Side-chain changes in a minibinder against a Flavobacteriaceae Rieske domain-containing protein

The target was a Rieske domain-containing protein from Flavobacteriaceae, possibly represented here by a single domain.

Target sequence: MAMKKSILLAVLLTLFSCENDDDFNNNPFLVDISFQVILNTNLPQYADLDFPGNSVVIPNQGLRGVVVYYIGNNDYRAFELSDPNHSPNSCSTMRVNGIEATCPCPDDNFKYNIITGEPMNGGEFPMKPYRATRQGDDIIVSN

Starting design: KRKIQILQRVLQMLQQQLQELRRRLRRVQKRQQQQQQRQRRQGGQPTGQQRSQQRRDQQEEQMLEKQMQRLRQNMQQIQRLLRRLRRRR

Here is the predicted structure of the unmutated complex.
């Protein structure tokens, strides 16, 4: 009786603690949409993604665009450019400078790093992540 | 803590990439110097093949310098972010 209650309580705590602490993908402002785009690195506009520290913006994908950043060792990061702390609107497409994405809305200045997607200055929700994987010369970005 | 470790690992990768770009730049510059010395010993105008190689070397040098500048900016931004995150301790 007591041992079964302790095991059940421990299982409940681990389930809630693991998922709730790390998952900001339950964002009330940004809906999920399905998409896939292929970035061929032989094209001049995507060739920079062969080199660590570079990024490319894909303005016509996701909700309000996607940034793709190359860390090195075939590790690519992709994030939604709609500010995760706003419903999408005319000012909430973030601008990228180096590793920083900044919302240009005049009533806030939310800023995020595009390596982890974490807020840098007080935003509640992180950037919405997308998949980015390399196959040969192609980087496949999807949700 | 996991996010700090990711940023530290990225910083190390960018440092290694910067060193590799410096090595490539030195090789390009050495090739340019050797070609200039050869032209001075020959005393003439460069050939079409020599001019084409000089343009390719100049383009590579410019590309490497731009990439190194981008890496330095990224590294400075990561270093500032890491300093802010460590102060929260």
């Amino acid at each position: 009786m007591a041992m079964k209650k302790s095991i059940l309580l421990a299982v409940l705590l681990t389930l809630f603690s693991c998922e709730n602490d790390d998952d900001f993908n339950n964002n009330p402002f940004l809906v999920d949409i399905s998409f896939q785009v292929i970035l061929n690195t032989n094209l001049p506009q995507y060739a920079d993604l062969d080199f660590p520290g570079n990024s490319v913006v894909i303005p016509n994908q996701g909700l309000r665009g996607v940034v793709v950043y190359y860390i090195g060792n075939n590790d690519y990061r992709a994030f939604e450019l709609s500010d995760p702390n706003h419903s999408p609107n005319s000012c909430s497409t973030m601008r990228v400078n180096g590793i920083e994405a900044t919302c240009p809305c005049p009533d806030d200045n939310f800023k995020y790093n595009i390596i982890t997607g974490e807020p840098m200055n007080g935003g509640e929700f992180p950037m919405k992540p997308y998949r980015a994987t390399r196959q040969g010369d192609d980087i496949i970005v999807s949700n | 803590k996991r996010k700090i470790q990711i940023l530290q690992r990225v910083l190390q990768m960018l440092q290694q990439q910067l060193q590799e770009l410096r090595r490539r730049l030195r090789r390009v510059q050495k090739r340019q110097q050797q070609q200039q010395q050869r032209q001075r010993r020959q005393g003439g105008q460069p050939t079409g093949q020599q001019r084409s190689q000089q343009r390719r070397d100049q383009q590579e040098e410019q590309m490497l310098e731009k990439q190194m500048q981008r890496l330095r900016q990224n590294m400075q931004q990561i270093q500032r972010l890491l300093r802010r995150l460590r102060r929260r301790r």

The site comprised target strand residues such as G53, Y69 and I71, loop residues such as P52, I99, I115 and T116, and the helical D48. The 89-residue binder met it with two helices, the first contributing K3 to Q17 and the second R70 to L81. All structures and outcomes below reflect what a computational model predicted, and none comes from an experiment. Each variant was built from and compared with the current lead, initially the starting design. Residues belong to the binder unless assigned to the target.

Variant 1 combined L7V and I78E. L7 had rested against target I115 and T116, and I78 against target I99 and I115. Predicted binding was far weaker, and the variant could not be placed reliably. Shortening one hydrophobic side chain and charging the other probably disrupted the packing around target I115, although their effects could not be separated.

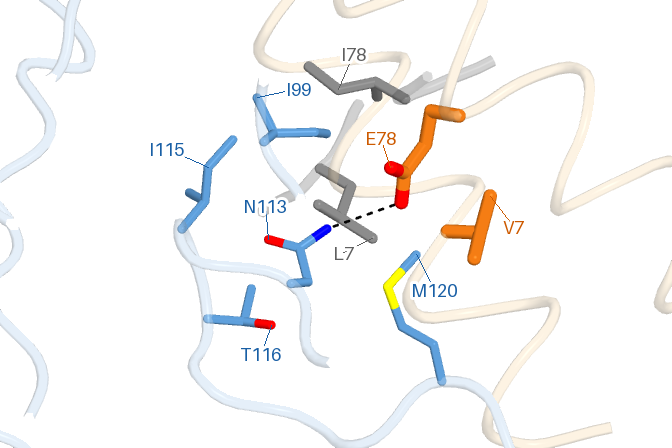
I78E and L7V near target I99, I115 and T116, with old side chains gray, new ones orange and target residues blue. Here and below, any dashes link polar atoms that lie close in one sampled model; the text counts only contacts that most of the models share.

In variant 2, I6V and V10L altered the first helix, where I6 had touched target T116 and V10 target I71 and I115. The pair was predicted to impair binding. V6 now met target I71, and L10 met target Y69 and I71, while N74 lost its hydrogen bond to target Y69. The redistributed bulk may have drawn this helix away from target I115 and T116.

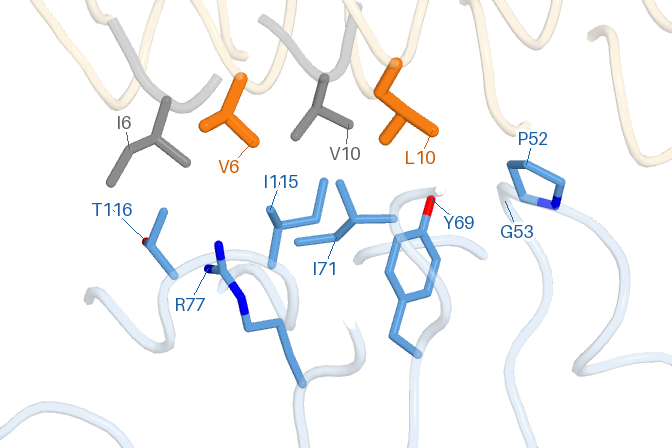
V10L and I6V with target Y69, I71, I115 and T116.

Variant 3 carried K3E and L81F. K3 had lain against target T116 and E118, and L81 against target N113 and M120. Predicted binding was essentially unchanged, so neither mutation was kept. E3 formed hydrogen bonds with target N113 and T116 but sat near the like charge of target E118, possibly offsetting the gain. F81 kept the leucine's partners and added target P119.

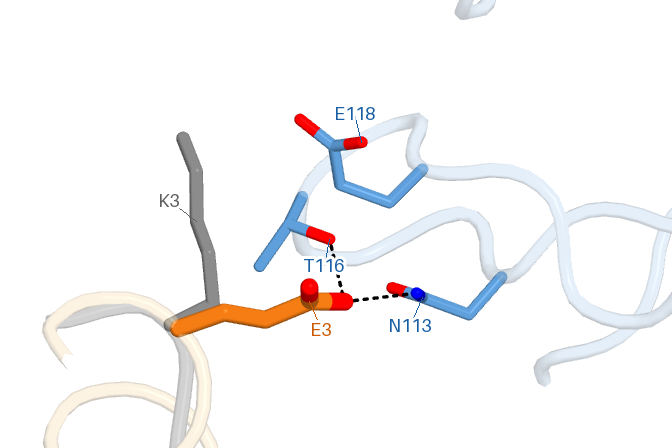
K3E beside target N113, T116 and E118.

Variant 4 introduced M13F and R70K. M13 had contacted target I71 and G72, and R70 had formed a salt bridge with target D48. The modelled binding stayed about level, and the starting design remained the current lead. F13 extended to target P52 and N73, while K70 preserved the salt bridge and hydrogen-bonded to target N54. These additional contacts brought no evident benefit.

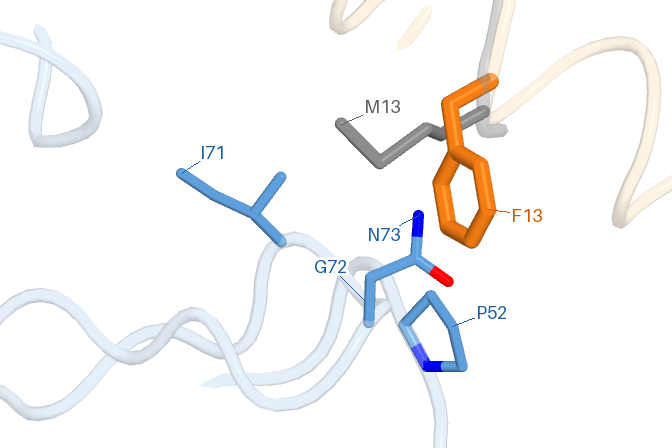
M13F among target P52, I71, G72 and N73.

R70V and Q73L, in variant 5, replaced the arginine paired with target D48 and a glutamine hydrogen-bonded to target N97. Predicted binding was stronger, and this became the current lead. V70 settled against target G53 and N54, L73 against target G98, and M63 gained contact with target F51. Glycines leave the backbone accessible, so close nonpolar packing there may have been worth more than the exposed polar interactions it replaced. Neither mutation was tested alone.

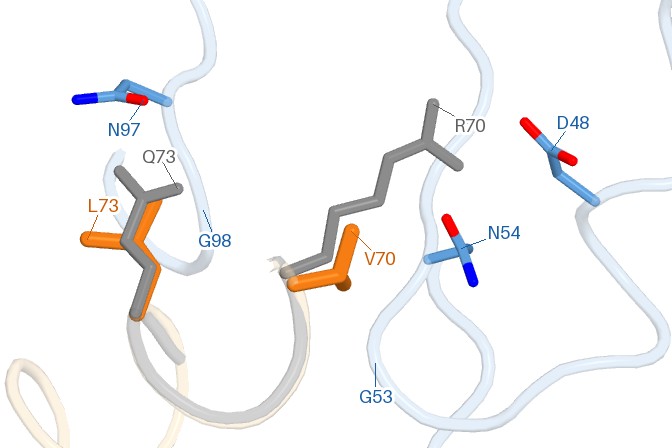
R70V and Q73L with target D48, G53, N54, N97 and G98.

Variant 6 paired Q67N with Q77G. Q67 had touched target F51 and hydrogen-bonded to target N54. Q77 had lain along target G98, I99 and E100, hydrogen-bonding to the backbone of target N97 and I99. A large loss of binding was predicted. N67 retained its predecessor's contacts, whereas G77 only grazed target I99. The glycine was the likelier cause, since it removed the backbone hydrogen bonds and tends to destabilize helices.

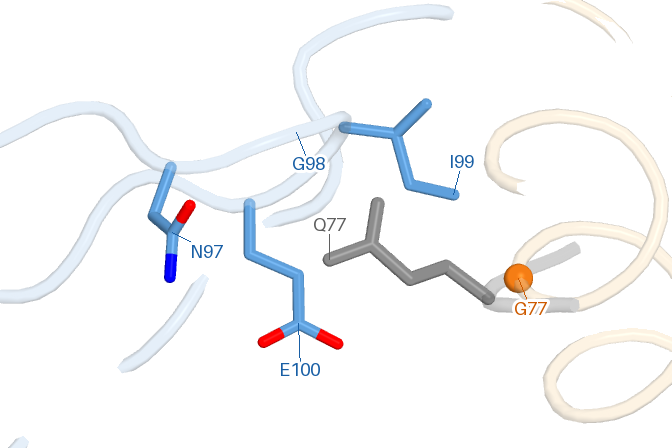
Q77G beside target N97, G98, I99 and E100.

Variant 7 made Q77V and I78L, changing that same glutamine and the isoleucine that met target I99 and I115. Predicted binding was weaker. V77 still touched target I99 and E100, but its side chain could not hydrogen-bond to the loop, and L78 kept only target I115. Either loss could have contributed, and a new hydrogen bond from R84 to the backbone of target M120 evidently did not compensate.

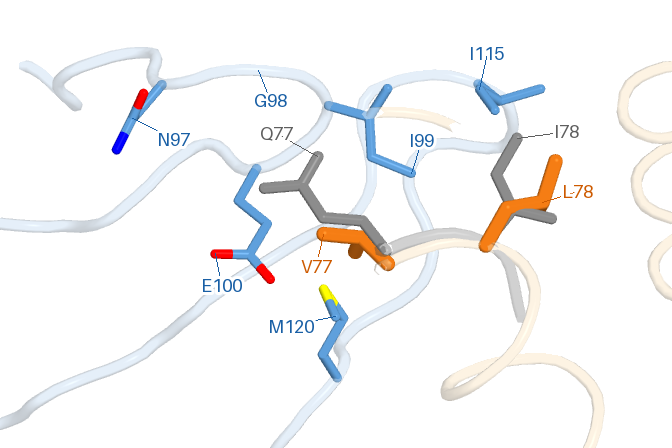
Q77V and I78L with target N97 to E100 and I115.

Variant 8 contained L71M and N74G. L71 had only brushed target P52 and G53, while N74 had contacted target G53 and I99 and hydrogen-bonded to target Y69 and the G53 backbone. The mutations were predicted to impair binding severely, and no dependable arrangement of the complex emerged. Removing the well-connected asparagine probably mattered more than exchanging the marginal leucine.

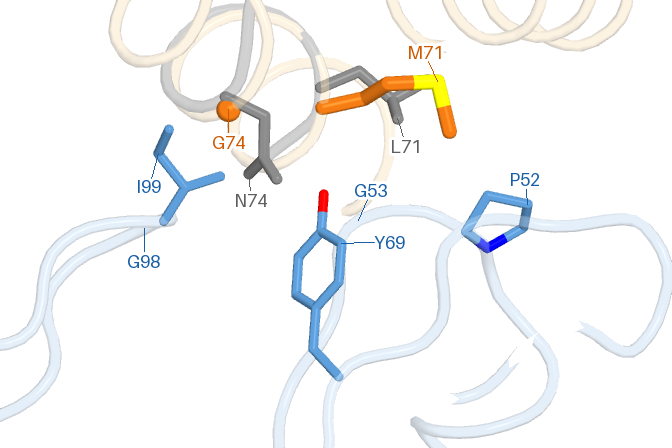
N74G and L71M, with the variant laid onto the earlier design's pose, near target P52, G53, Y69 and I99.

In variant 9, L14M changed a residue resting on target P52, and Q77Y replaced the glutamine bonded to the backbone of target N97 and I99. Predicted binding fell sharply, leaving the binder's position uncertain. A rigid aromatic ring would be unlikely to reproduce the amide's hydrogen bonds, though the methionine may also have contributed.

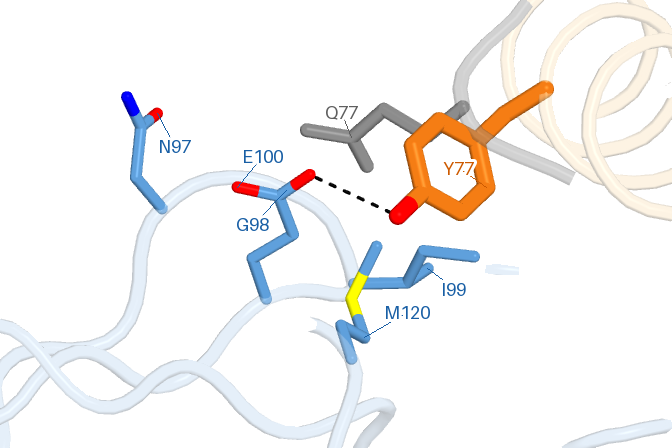
Q77Y near target N97, G98, I99 and E100.

Variant 10 combined K3L and R84I. In the current lead, K3 touched target T116 and formed a salt bridge with target E118, while R84 made only glancing contact with target M120. Little change in binding was predicted, and the variant was set aside. L3 kept both neighbors without the salt bridge, and I84 had no consistent partner. Neither positive charge therefore appeared essential.

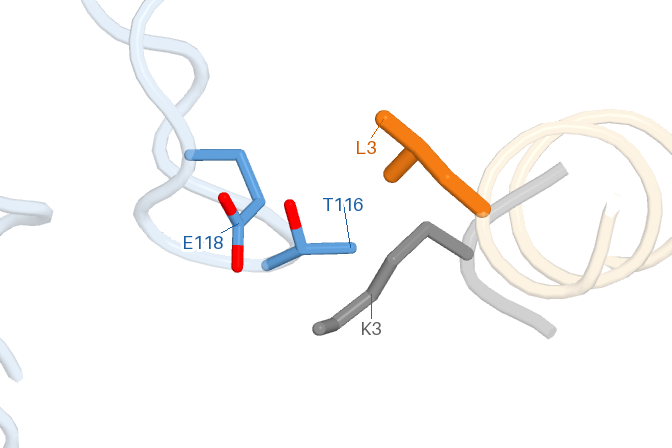
K3L against target T116 and E118.

Variant 11 brought together L7Q, at the contact with target I115 and T116, and Q77H, at the hydrogen bonds to target N97 and I99. Predicted binding was much weaker, with no trustworthy placement of the binder. Glutamine put a polar group at a hydrophobic contact, and histidine, although able to hydrogen-bond, differs from glutamine in reach and geometry. Either could account for the result.

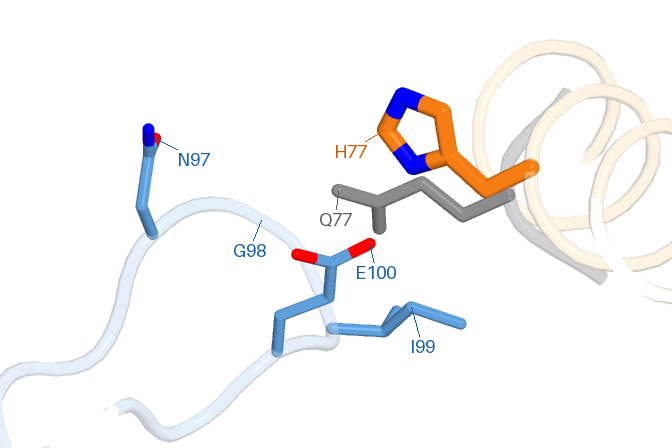
Q77H with target N97, G98, I99 and E100.

Variant 12 changed the same leucine and glutamine through L7I and Q77R. These were predicted to impair binding greatly. I7 retained target T116 but lost target I115, and the binder's R77 lay against target G98 and I99 without the backbone hydrogen bonds. Preserving hydrophobicity at one position and polarity at the other was not enough, suggesting that side-chain shape mattered.

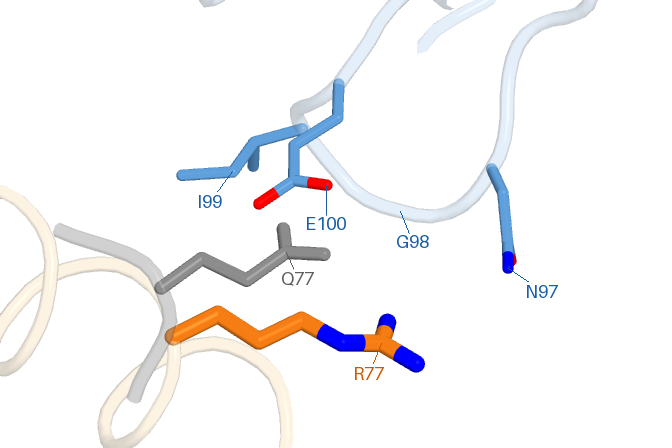
Q77R alongside target N97, G98, I99 and E100.

Variant 13 carried M13I and V70L. In the current lead, M13 touched target I71, and V70 touched target G53 and N54. Predicted binding was comparable, and neither mutation was carried forward. I13 maintained the contact with target I71, while L70 kept only target N54 and M63 lost target F51. Both positions seemed to tolerate a different aliphatic side chain.

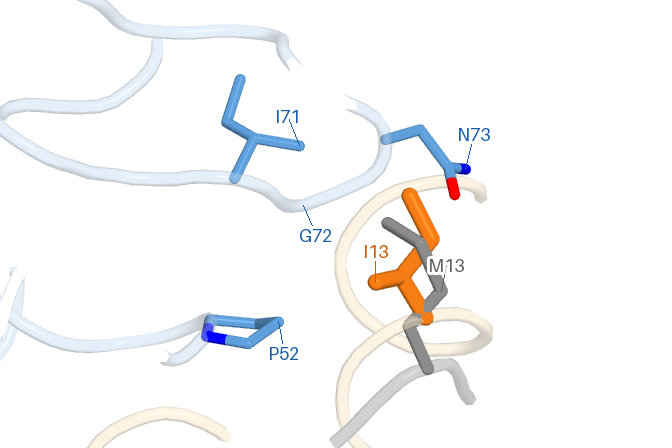
M13I near target P52, I71, G72 and N73.

V70L recurred in variant 14 with N74S, altering the valine on target G53 and N54 and the asparagine that linked target G53, Y69 and I99. Here predicted binding was far weaker. The binder shifted, L70 met target R77, and S74 kept only the hydrogen bond to target Y69. L7, V10 and L14 lost target I115, I71 and P52, respectively. Because V70L had been tolerated in variant 13, the serine was the likelier cause, perhaps being too short to bridge the site.

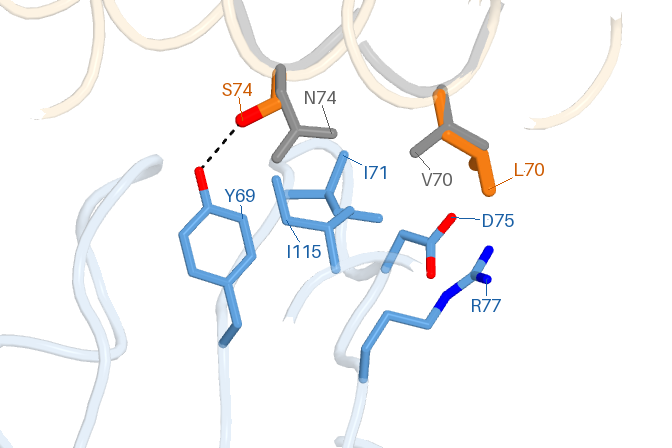
N74S and V70L, with the old binder laid onto the new pose, near target Y69, I71, R77 and I115.

Variant 15 introduced L14H and L21Y. L14 had contacted target P52, and L21 had no persistent partner. The pair was predicted to improve binding and became the current lead. H14 kept target P52, added target I71 and hydrogen-bonded to target Y69, while Y21 only skimmed target F51 and P52. Elsewhere, R84 gained a hydrogen bond to the backbone of target M120, and L73 lost target G98. Histidine plausibly suited this mixed surface by offering both a flat ring and a polar nitrogen, although its effect was not isolated.

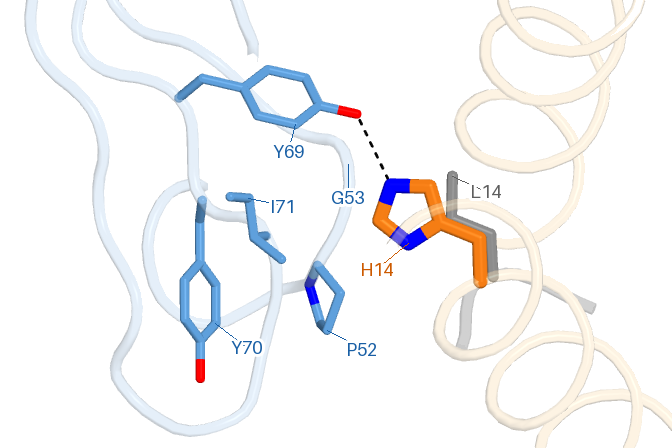
L14H with target P52, G53, Y69 and I71.

Variant 16 combined K66F and N74D. K66 had formed a salt bridge with target D48. N74 had touched target G98 and I99 and hydrogen-bonded to target Y69 and the G53 backbone. Predicted binding was weaker. F66 found no stable contact, and D74 remained near target G53 but hydrogen-bonded only to target Y69. Aspartate lacks the amide donor needed to bond to a backbone carbonyl, which may explain part of the decline, as may the lost salt bridge.

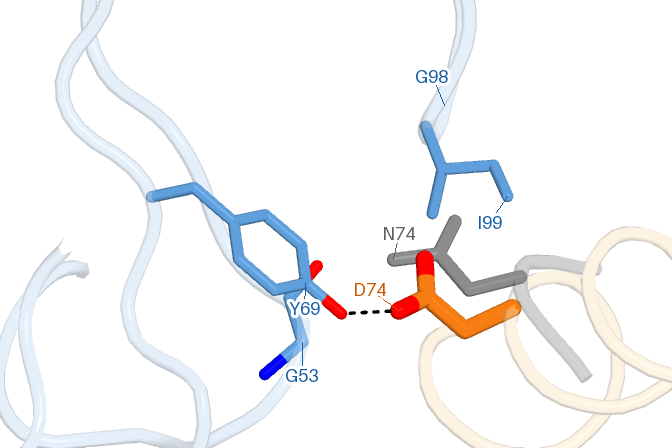
N74D among target G53, Y69, G98 and I99.

The best design overall was variant 15, carrying L14H, L21Y, R70V and Q73L. Its interface was modelled with confidence, and its predicted binding was stronger than that of the starting design.

Final design: KRKIQILQRVLQMHQQQLQEYRRRLRRVQKRQQQQQQRQRRQGGQPTGQQRSQQRRDQQEEQMLEKQMQVLRLNMQQIQRLLRRLRRRR

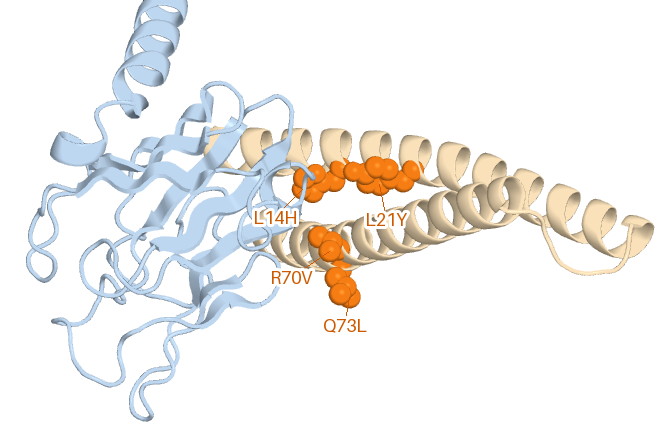
The whole final complex, with the target pale blue, the binder pale orange and side chains that differ from the start as orange spheres.

Taken together, the predictions favored a binder with two well-placed amides: N74 bonding to target Y69 and the G53 backbone, and Q77 bonding to the backbone of target N97 and I99. They also favored retaining the aliphatic L7, V10 and I78 around target I71, I99, I115 and T116. Every variant altering one of these positions had weaker predicted binding, although mutations always came in pairs. The predicted gains came with histidine at 14 beside target P52 and Y69, accompanied by Y21, and valine at 70 over target G53 and N54, accompanied by L73. Positions 3, 13, 81 and 84 appeared more permissive, and keeping K66 opposite target D48 seemed prudent. The changes to avoid were shortening or charging the amides, substituting rings for Q77, adding polarity to the hydrophobic contacts around target I115, and assuming that similar aliphatic residues were interchangeable there.